Antibody Fv design against nucleoside diphosphate kinase

A helical phenylalanine, next in sequence to a loop proline, is the most distinctive residue of this site on nucleoside diphosphate kinase. Around it lie loops rich in charged and polar side chains. Every structure and effect described here comes from computation, and none is measured.

Target sequence: MSFETTLVLIKPDAIQRNLSGKIINRIENTGLKIVGLKMIKIDKKLAKKHYQEHQEKPFFENLVDFISSSPVLAIAISGPNSIQKIRTLMGQTNPLDSPPGTIRGDYGIDLERNLIHGSANDSDALRELELFFDKKEIQNFKKSIDEWTGWTTEA

Starting design: VH: EVQLVESGPALVKPTQTLTLTCSFSGFSLDTDYIALSWIRQPPGKALEWLALILYYKKKDYITYSSSLKTRLTISKDTSKSQVVLTMTNMDPVDTATYYCARSDENPTDDDDGLELWGRGTLVTVSS VL: QPVLTQPPSASGTPGQRVTISCSGSSSNIEKGAVSWYQQVPGTAPKLLIYGSSNRQSGVPDRFSGSKSATSASLAISGLQSEDEADYYCAASDNKGGSYDVFGGGTKLTVL

Predicted complex (target, then binder):
């Protein structure tokens, strides 16, 4: 069982539509553990670092403008297979193609206003967590339900 | 129903200009983030990306392989459902199967694989 | 110099698990997603894996992809004779202006 930590951003559209509480509830219902959470305003420098792989793409400036247009919630989520579990919960990139029961299928508007970011893989998760969190902002703690949610091995 | 088909000459002489057409059906290239690439594969060798045309916010954006950019031109004719690649000054080393392929370049979830390929067209460069 | 390095060949017997590696750099695999393509001789390549670990529609779940640091891996479990093909990894690389760079390919033989 692979214990890993992923980054989630509750994006400006979700914040502005008052969906952050619903999204956090969906994440907790997976049995994954929230180990860091803060509201931040992403400035242009941080946004450009986050999206650096797209810096030569024609849509780059629109990405930067969108993510920096409102405060967001940055969330560090830990648990077995957390990266893939979060991406499955999000749904597909286009909300119109996302099944009911996913965040995007239930609440998403379109390709650009799709509510949530989750790290794509292990390498991206490490890089993105370092961009958004200091080490001391990530908590290591036990929950009463850990034996029921796959935390039964020594972590 | 959704298809890409490459067409062009099977034989080209050295120094001539190659013109290849990718005909597409069942979808539109005037959809944000949708791109069409040209890729070639010399016999028994690896795939090599050549060029891409991407639609975003009512504009087309073109990128060429840096090593070949002086020899390549890509254009799109939406009314004919075609993309055309032109490659100048052909040489025997350019003998390859040429493919067109479609991708979705949407950056949100890294869904940028070449999901749809044509069957390819072999172009031999020989005197 | 190839930007993405794959072993030129791999082999296994039916039912075995085989892995095919793809080695890149901080300018490609580390920063972006990896895709994998299968090419049966005489046919066009077919997308197997996108986003480093997502299976394309219609691809059996015995195919899986993973990525760590500057390397990626394609794993095939329960190897079958129809899996005999060439396999290519690809990733975006901003150096030199290329959108995608391909690995050199791996010929998989099913014994």

Numbering is sequential along each chain. Binder residues carry the label VH or VL, and unlabelled residues belong to the target. Each variant is compared with its parent, the best design up to that point.

In the starting model, VH Tyr33, Leu54, Tyr56 and Tyr61 gather around the target's Pro58 and Phe59. In CDR-H3, VH Pro107 lies against His54, Phe59 and Leu63, while VH Glu105 pairs with Lys57 and VH Asp109 with Arg104. VL makes little contact.

Variant 1. VH Y33S and Y56R, together with VL G32V, are a probable severe impairment. In the parent, both tyrosines rest on Phe59, and VH Tyr56 also covers Pro58 and hydrogen bonds to Asn62. VL Gly32 only grazes Glu53. The variant cannot be placed reliably on the target, so its contacts are unknown. Removing both rings from a hydrophobic patch is a plausible cause, but the mutations are not tested separately here. The starting design remains the parent.

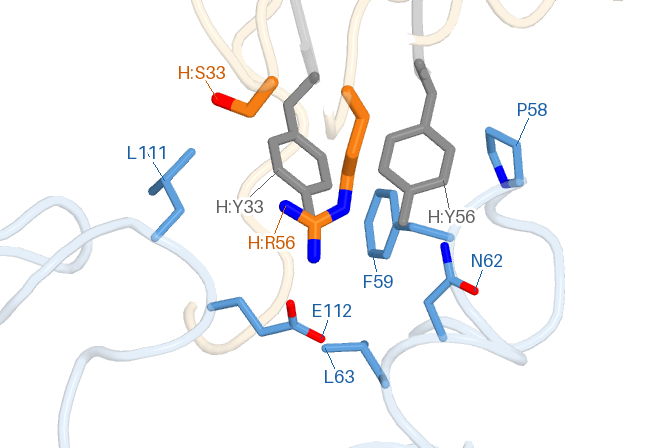
VH Y56R and Y33S near target Pro58, Phe59 and Asn62, with old side chains in gray, new ones in orange and target residues in blue. These views use one predicted model apiece and draw its polar contacts as dashes; the description keeps to bonds found in a majority of the models.

Variant 2. The VL S92G variant shows essentially unchanged predicted binding. Neither serine nor glycine at this CDR-L3 position makes steady contact with the target. VH Asn106 settles against Thr93, with no evident benefit, and the mutation is not kept.

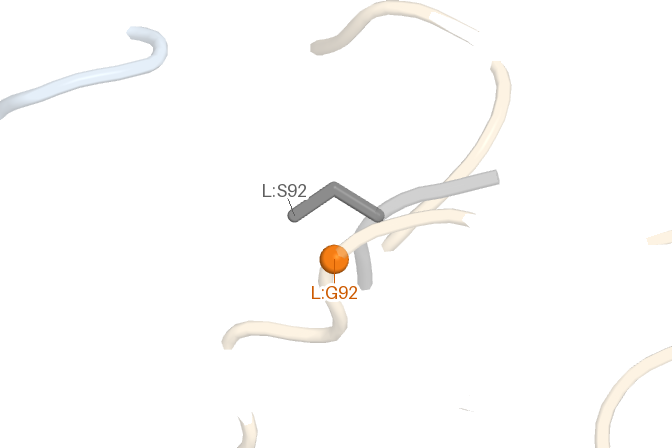
VL S92G, with no target residue close enough to be drawn.

Variant 3. With VH Y56E and VL S52N, predicted binding comes out far weaker than for the parent, and no dependable bound structure emerges. VL Ser52 in CDR-L2 merely brushes Asn121, whereas VH Tyr56 in CDR-H2 engages Pro58, Phe59 and Asn62. Glutamate offers no ring and would put a charge against nonpolar surface, which makes it the likelier culprit. Both mutations are dropped.

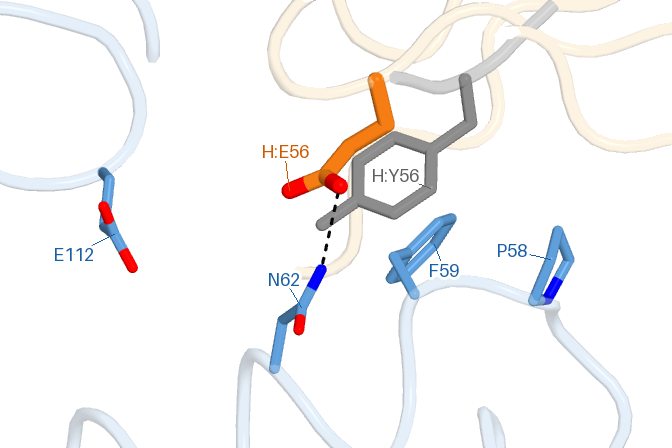
VH Y56E with target Pro58, Phe59, Asn62 and Glu112.

Variant 4. VH Y33H is likely a wash. Histidine keeps this CDR-H1 position in contact with Phe59 and also reaches Leu111, suggesting that a smaller aromatic ring can do the job. Contacts in CDR-H3 shift: VH Pro107 trades His54 for Leu111, VH Asn106 meets Thr93, and VH Thr108 hydrogen bonds to Asn114, but VH Asp109 loses its backbone hydrogen bond to Arg87. Gains and losses seem to cancel, and the tyrosine stays.

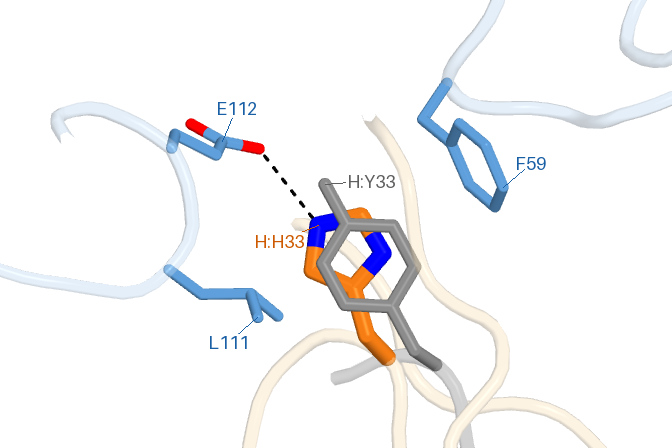
VH Y33H with target Phe59, Leu111 and Glu112.

Variant 5. Relative to the parent, VH T108H makes the predicted interaction with the target stronger. The threonine in CDR-H3 sits against Thr93, while the histidine lies on Leu111 and hydrogen bonds to Glu112. An imidazole ring offers both a flat face and a hydrogen bond donor, which probably suits a leucine and a glutamate side by side. VH Tyr33 also gains contact with both residues, although VH Asp32 now sits near the like charge of Glu112. This single mutation is carried forward in the new parent.

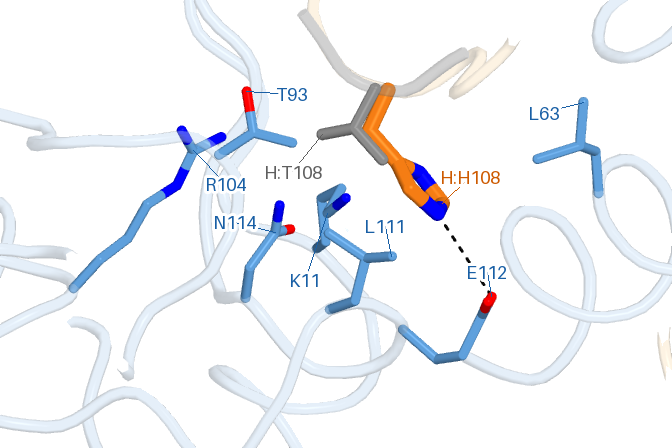
VH T108H with target residues including Thr93, Leu111 and Glu112.

Variant 6. VL K31I with Q56P yields a binder that is expected to grip the target more firmly than the parent does. VL Lys31 in CDR-L1 makes a backbone-to-backbone hydrogen bond with Glu53, whereas the isoleucine leans on Gln52, and the backbone of VL Ala33 now bonds to Glu53. Framework residue VL Lys67 gains contact with Ser123 and a salt bridge to Asp124. In exchange, VL Gly51 lets go of Asn121 and VL Asn94 leaves Glu56. VL position 56 has no steady contact before or after. The gain may reflect a reseating of VL against the acidic surface, and it cannot be assigned to either mutation alone. Both are kept.

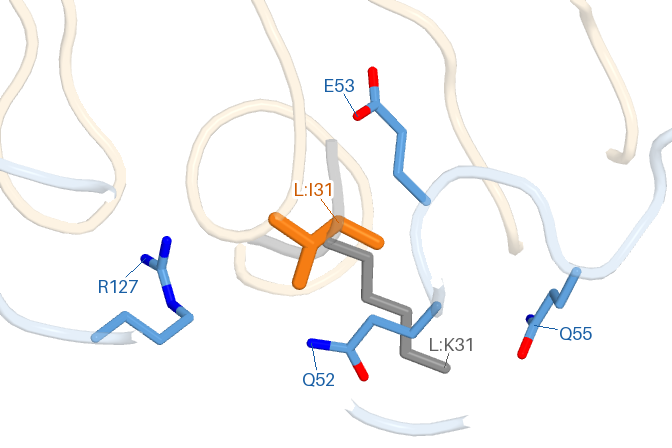
VL K31I with target Gln52, Glu53, Gln55 and Arg127.

Variant 7. VH Y56G is a probable severe impairment. Glycine removes the ring that covers Pro58 and Phe59 along with the hydroxyl available to Asn62, and the complex can no longer be modelled with confidence. Because this mutation stands alone, it shows that the predicted interface depends on VH Tyr56, though added backbone flexibility may contribute to the loss. Losing this tyrosine could by itself account for variants 1 and 3. The parent is unchanged.

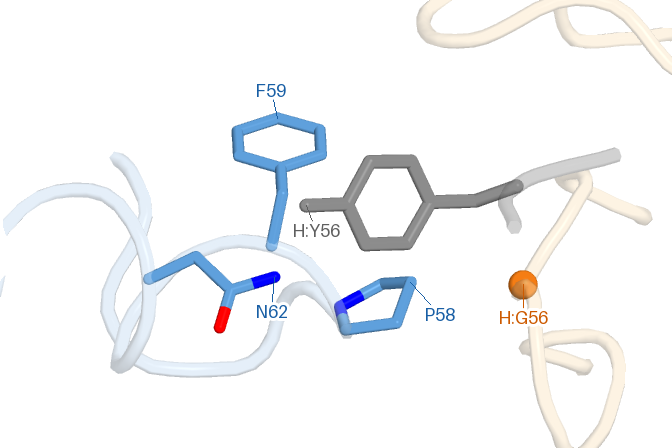
VH Y56G with target Pro58, Phe59 and Asn62.

Variant 8. The VL G32A variant shows about the same computed binding as the parent. The added methyl group turns a glancing approach to Glu53 into direct contact. A small nonpolar group presumably has little to offer a charged side chain, and the mutation is not kept.

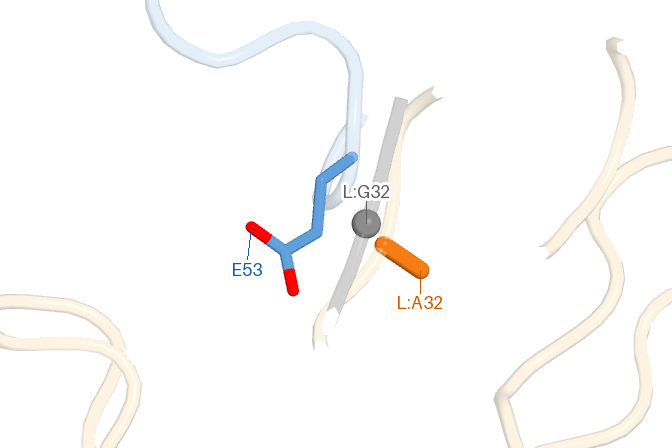
VL G32A beside target Glu53.

Variant 9. With VH L54F, Y61H and N106S, predicted binding comes out weaker than for the parent. VH Phe54 touches Pro58 and Phe59 as the leucine does, and VH His61 takes over the tyrosine's contact with Pro58, so the CDR-H2 contacts do not explain the drop. In CDR-H3, VH Asn106 rests on Leu111, which the shorter serine hardly reaches. The backbone bond from VL Ala33 to Glu53 and the contact of VL Asn94 with Gln55 also disappear. These losses may outweigh closer contact between VH His108 and Glu112. None of the mutations is retained.

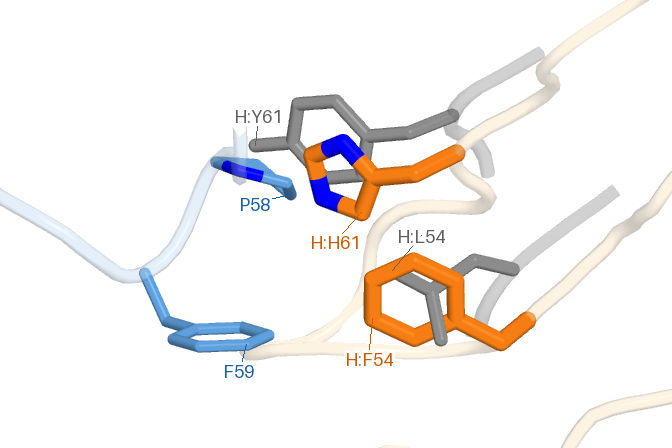
VH L54F and Y61H with target Pro58 and Phe59.

Variant 10. VH D109Q, combined with VL I31T and G97R, is likely a major setback. VH Asp109 forms a salt bridge with Arg104, a hydrogen bond with Thr93 and a backbone hydrogen bond with Arg87. Glutamine, longer and uncharged, loses all of these and simply rests on Thr93. VH Tyr33 and Asn106 also come away from Leu111. VL Thr31 keeps the contact with Gln52, and new salt bridges from VL Arg97 to Glu56 and from VH Asp110 to Arg87 do not compensate. The lost aspartate network is the most plausible cause, although it is not isolated. The parent stands.

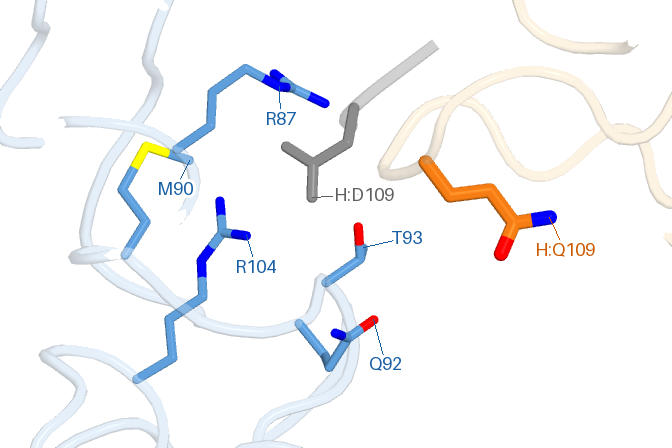
VH D109Q with target residues including Arg87, Thr93 and Arg104.

Variant 11. Relative to the parent, VL E30R, G32P and G51R together make the modelled interaction stronger. VL Gly51 in CDR-L2 scarcely reaches Asn121, but the arginine forms salt bridges with Glu53 and Asp124 and a backbone hydrogen bond with Asn121. VL Asn54 adds hydrogen bonds to Asn121 and the backbone of Ala120. CDR-L1 meanwhile withdraws: VL Arg30 and Pro32 lack even the faint contacts their predecessors make with Arg127 and Glu53, VL Ile31 leaves Gln52, and VL Ala33 releases Glu53. VH Asp112 moves clear of Glu53, while VH Asp110 approaches Glu128. Placing a positive charge between acidic residues is the likeliest source of the gain, but the mutations are only tested together. All three pass into the new parent.

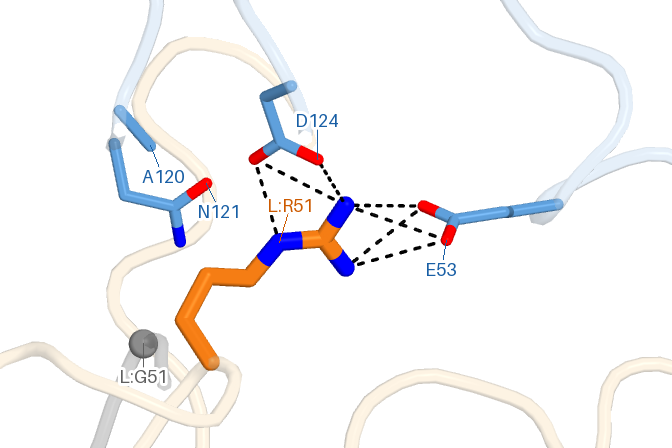
VL G51R with target Glu53, Ala120, Asn121 and Asp124.

Variant 12. VH N106R and D111E with VL N94I yield a binder expected to hold the target less firmly than the parent does. VH Arg106 presses on Thr93 and Leu111, which the asparagine only skims in this parent. VH Asp111 has a salt bridge with Arg87, yet glutamate, with the same charge, makes no steady contact. VH Asp109 loses its hold on Thr93, and VH His108 loses its hydrogen bond to Glu112. VL position 94 stays at the fringe, near Gln55 and Glu56. The longer side chains may disturb the fit of CDR-H3, and the set is discarded.

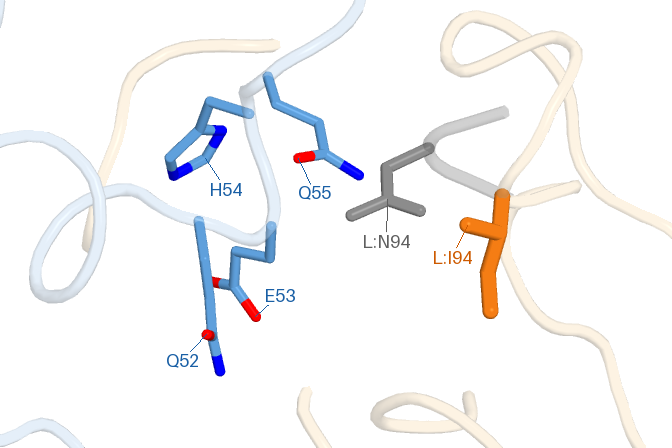
VL N94I with target Gln52, Glu53, His54 and Gln55.

Variant 13. VL P32A with N94I is a probable wash. Neither proline nor alanine at VL position 32 holds a steady contact. In CDR-L3, the isoleucine settles on Glu56, where the asparagine only brushes the loop from Gln52 to Glu56, and VH Asp112 returns to the vicinity of Glu53. The proline thus seems dispensable in this setting, but nothing is gained and the parent stays.

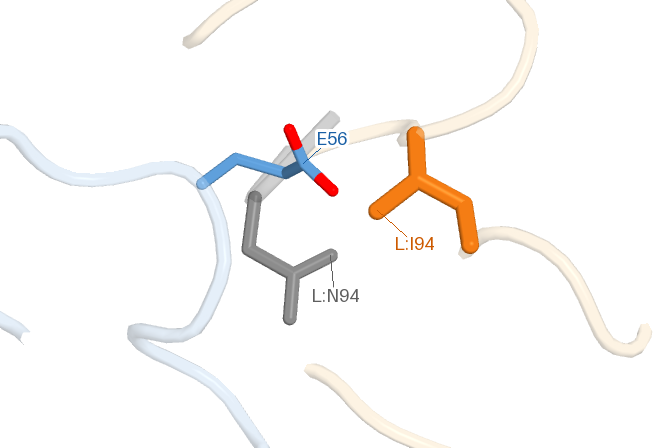
VL N94I beside target Glu56, with the old binder laid onto the new pose.

Variant 14. The VH Y33G, L54V and Y56H variant shows much poorer predicted binding, with no trustworthy placement on the target. In the parent, VH Tyr33 touches Phe59 and hydrogen bonds to Glu112, VH Leu54 lies on Pro58, and VH Tyr56 spans Pro58, Phe59 and Asn62. Each replacement is smaller, so the surface that cups Pro58 and Phe59 probably recedes on several sides at once. Whether histidine alone could serve at VH position 56 remains open. The mutations are dropped.

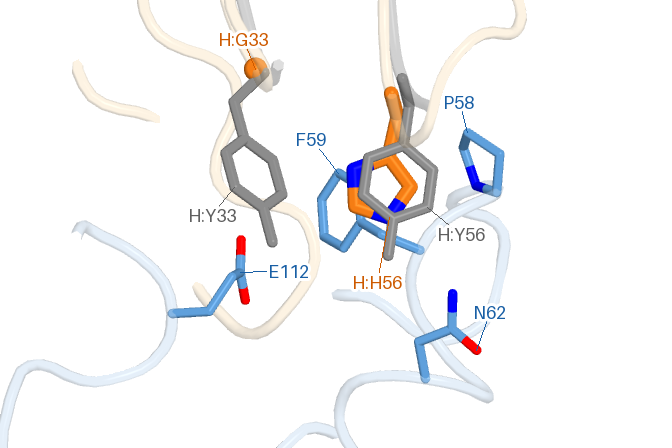
VH Y56H and Y33G with target Pro58, Phe59, Asn62 and Glu112, the variant laid onto the parent's pose.

Variant 15. With VL N94I alone, predicted binding comes out about equal to the parent's. The asparagine's faint contacts with the loop from Gln52 to Glu56 give way to no steady contact at all. This agrees with variant 13 and points to the VH mutations as the source of the loss in variant 12. The mutation is not kept.

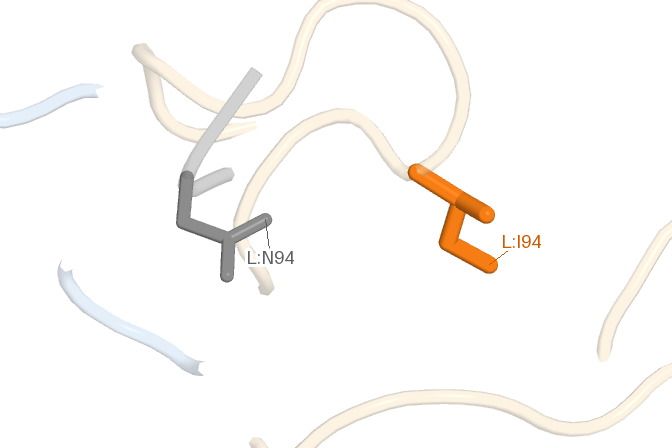
VL N94I, with the old binder laid onto the new pose and no target residue close enough to be drawn.

The best design overall is variant 11, which carries VH T108H and VL E30R, K31I, G32P, G51R and Q56P. Its interface is modelled with confidence, and it is predicted to bind far better than the starting design.

Final design: VH: EVQLVESGPALVKPTQTLTLTCSFSGFSLDTDYIALSWIRQPPGKALEWLALILYYKKKDYITYSSSLKTRLTISKDTSKSQVVLTMTNMDPVDTATYYCARSDENPHDDDDGLELWGRGTLVTVSS VL: QPVLTQPPSASGTPGQRVTISCSGSSSNIRIPAVSWYQQVPGTAPKLLIYRSSNRPSGVPDRFSGSKSATSASLAISGLQSEDEADYYCAASDNKGGSYDVFGGGTKLTVL

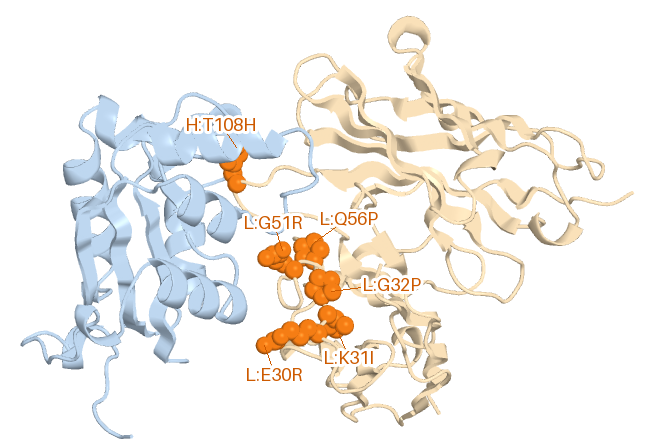
The whole final complex, with the target in pale blue, the binder in pale orange and side chains that differ from the start as orange spheres.

The predictions favor a binder that covers Pro58 and Phe59 with aromatic and aliphatic side chains. Tyrosine at VH 56, which also bonds to Asn62, has the clearest support. It is backed by a ring at VH 33, either tyrosine or histidine, and by VH Leu54, Tyr61 and Pro107. Beside this patch, histidine at VH 108 supplies a hydrogen bond to Glu112 and is the only mutation that improves predicted binding when tested alone.

Around that core, the models favor matched charges: short aspartates at VH 109 and 111 for Arg104 and Arg87, glutamate at VH 105 for Lys57, and arginine at VL 51 for Glu53 and Asp124, with VL Asn54 bonding to Ala120 and Asn121. These preferences rest on contacts and combined mutations, so they are less certain.

The predictions argue against stripping side chains from around Pro58 and Phe59, and against neutralizing or lengthening VH Asp109 and Asp111. The small changes tried at VL 32, 92 and 94 make little difference. VH Asp32 still lies near Glu112, and VH Asp110 near Glu53, Asp124 and Glu128; whether relieving these like charges would help is untested.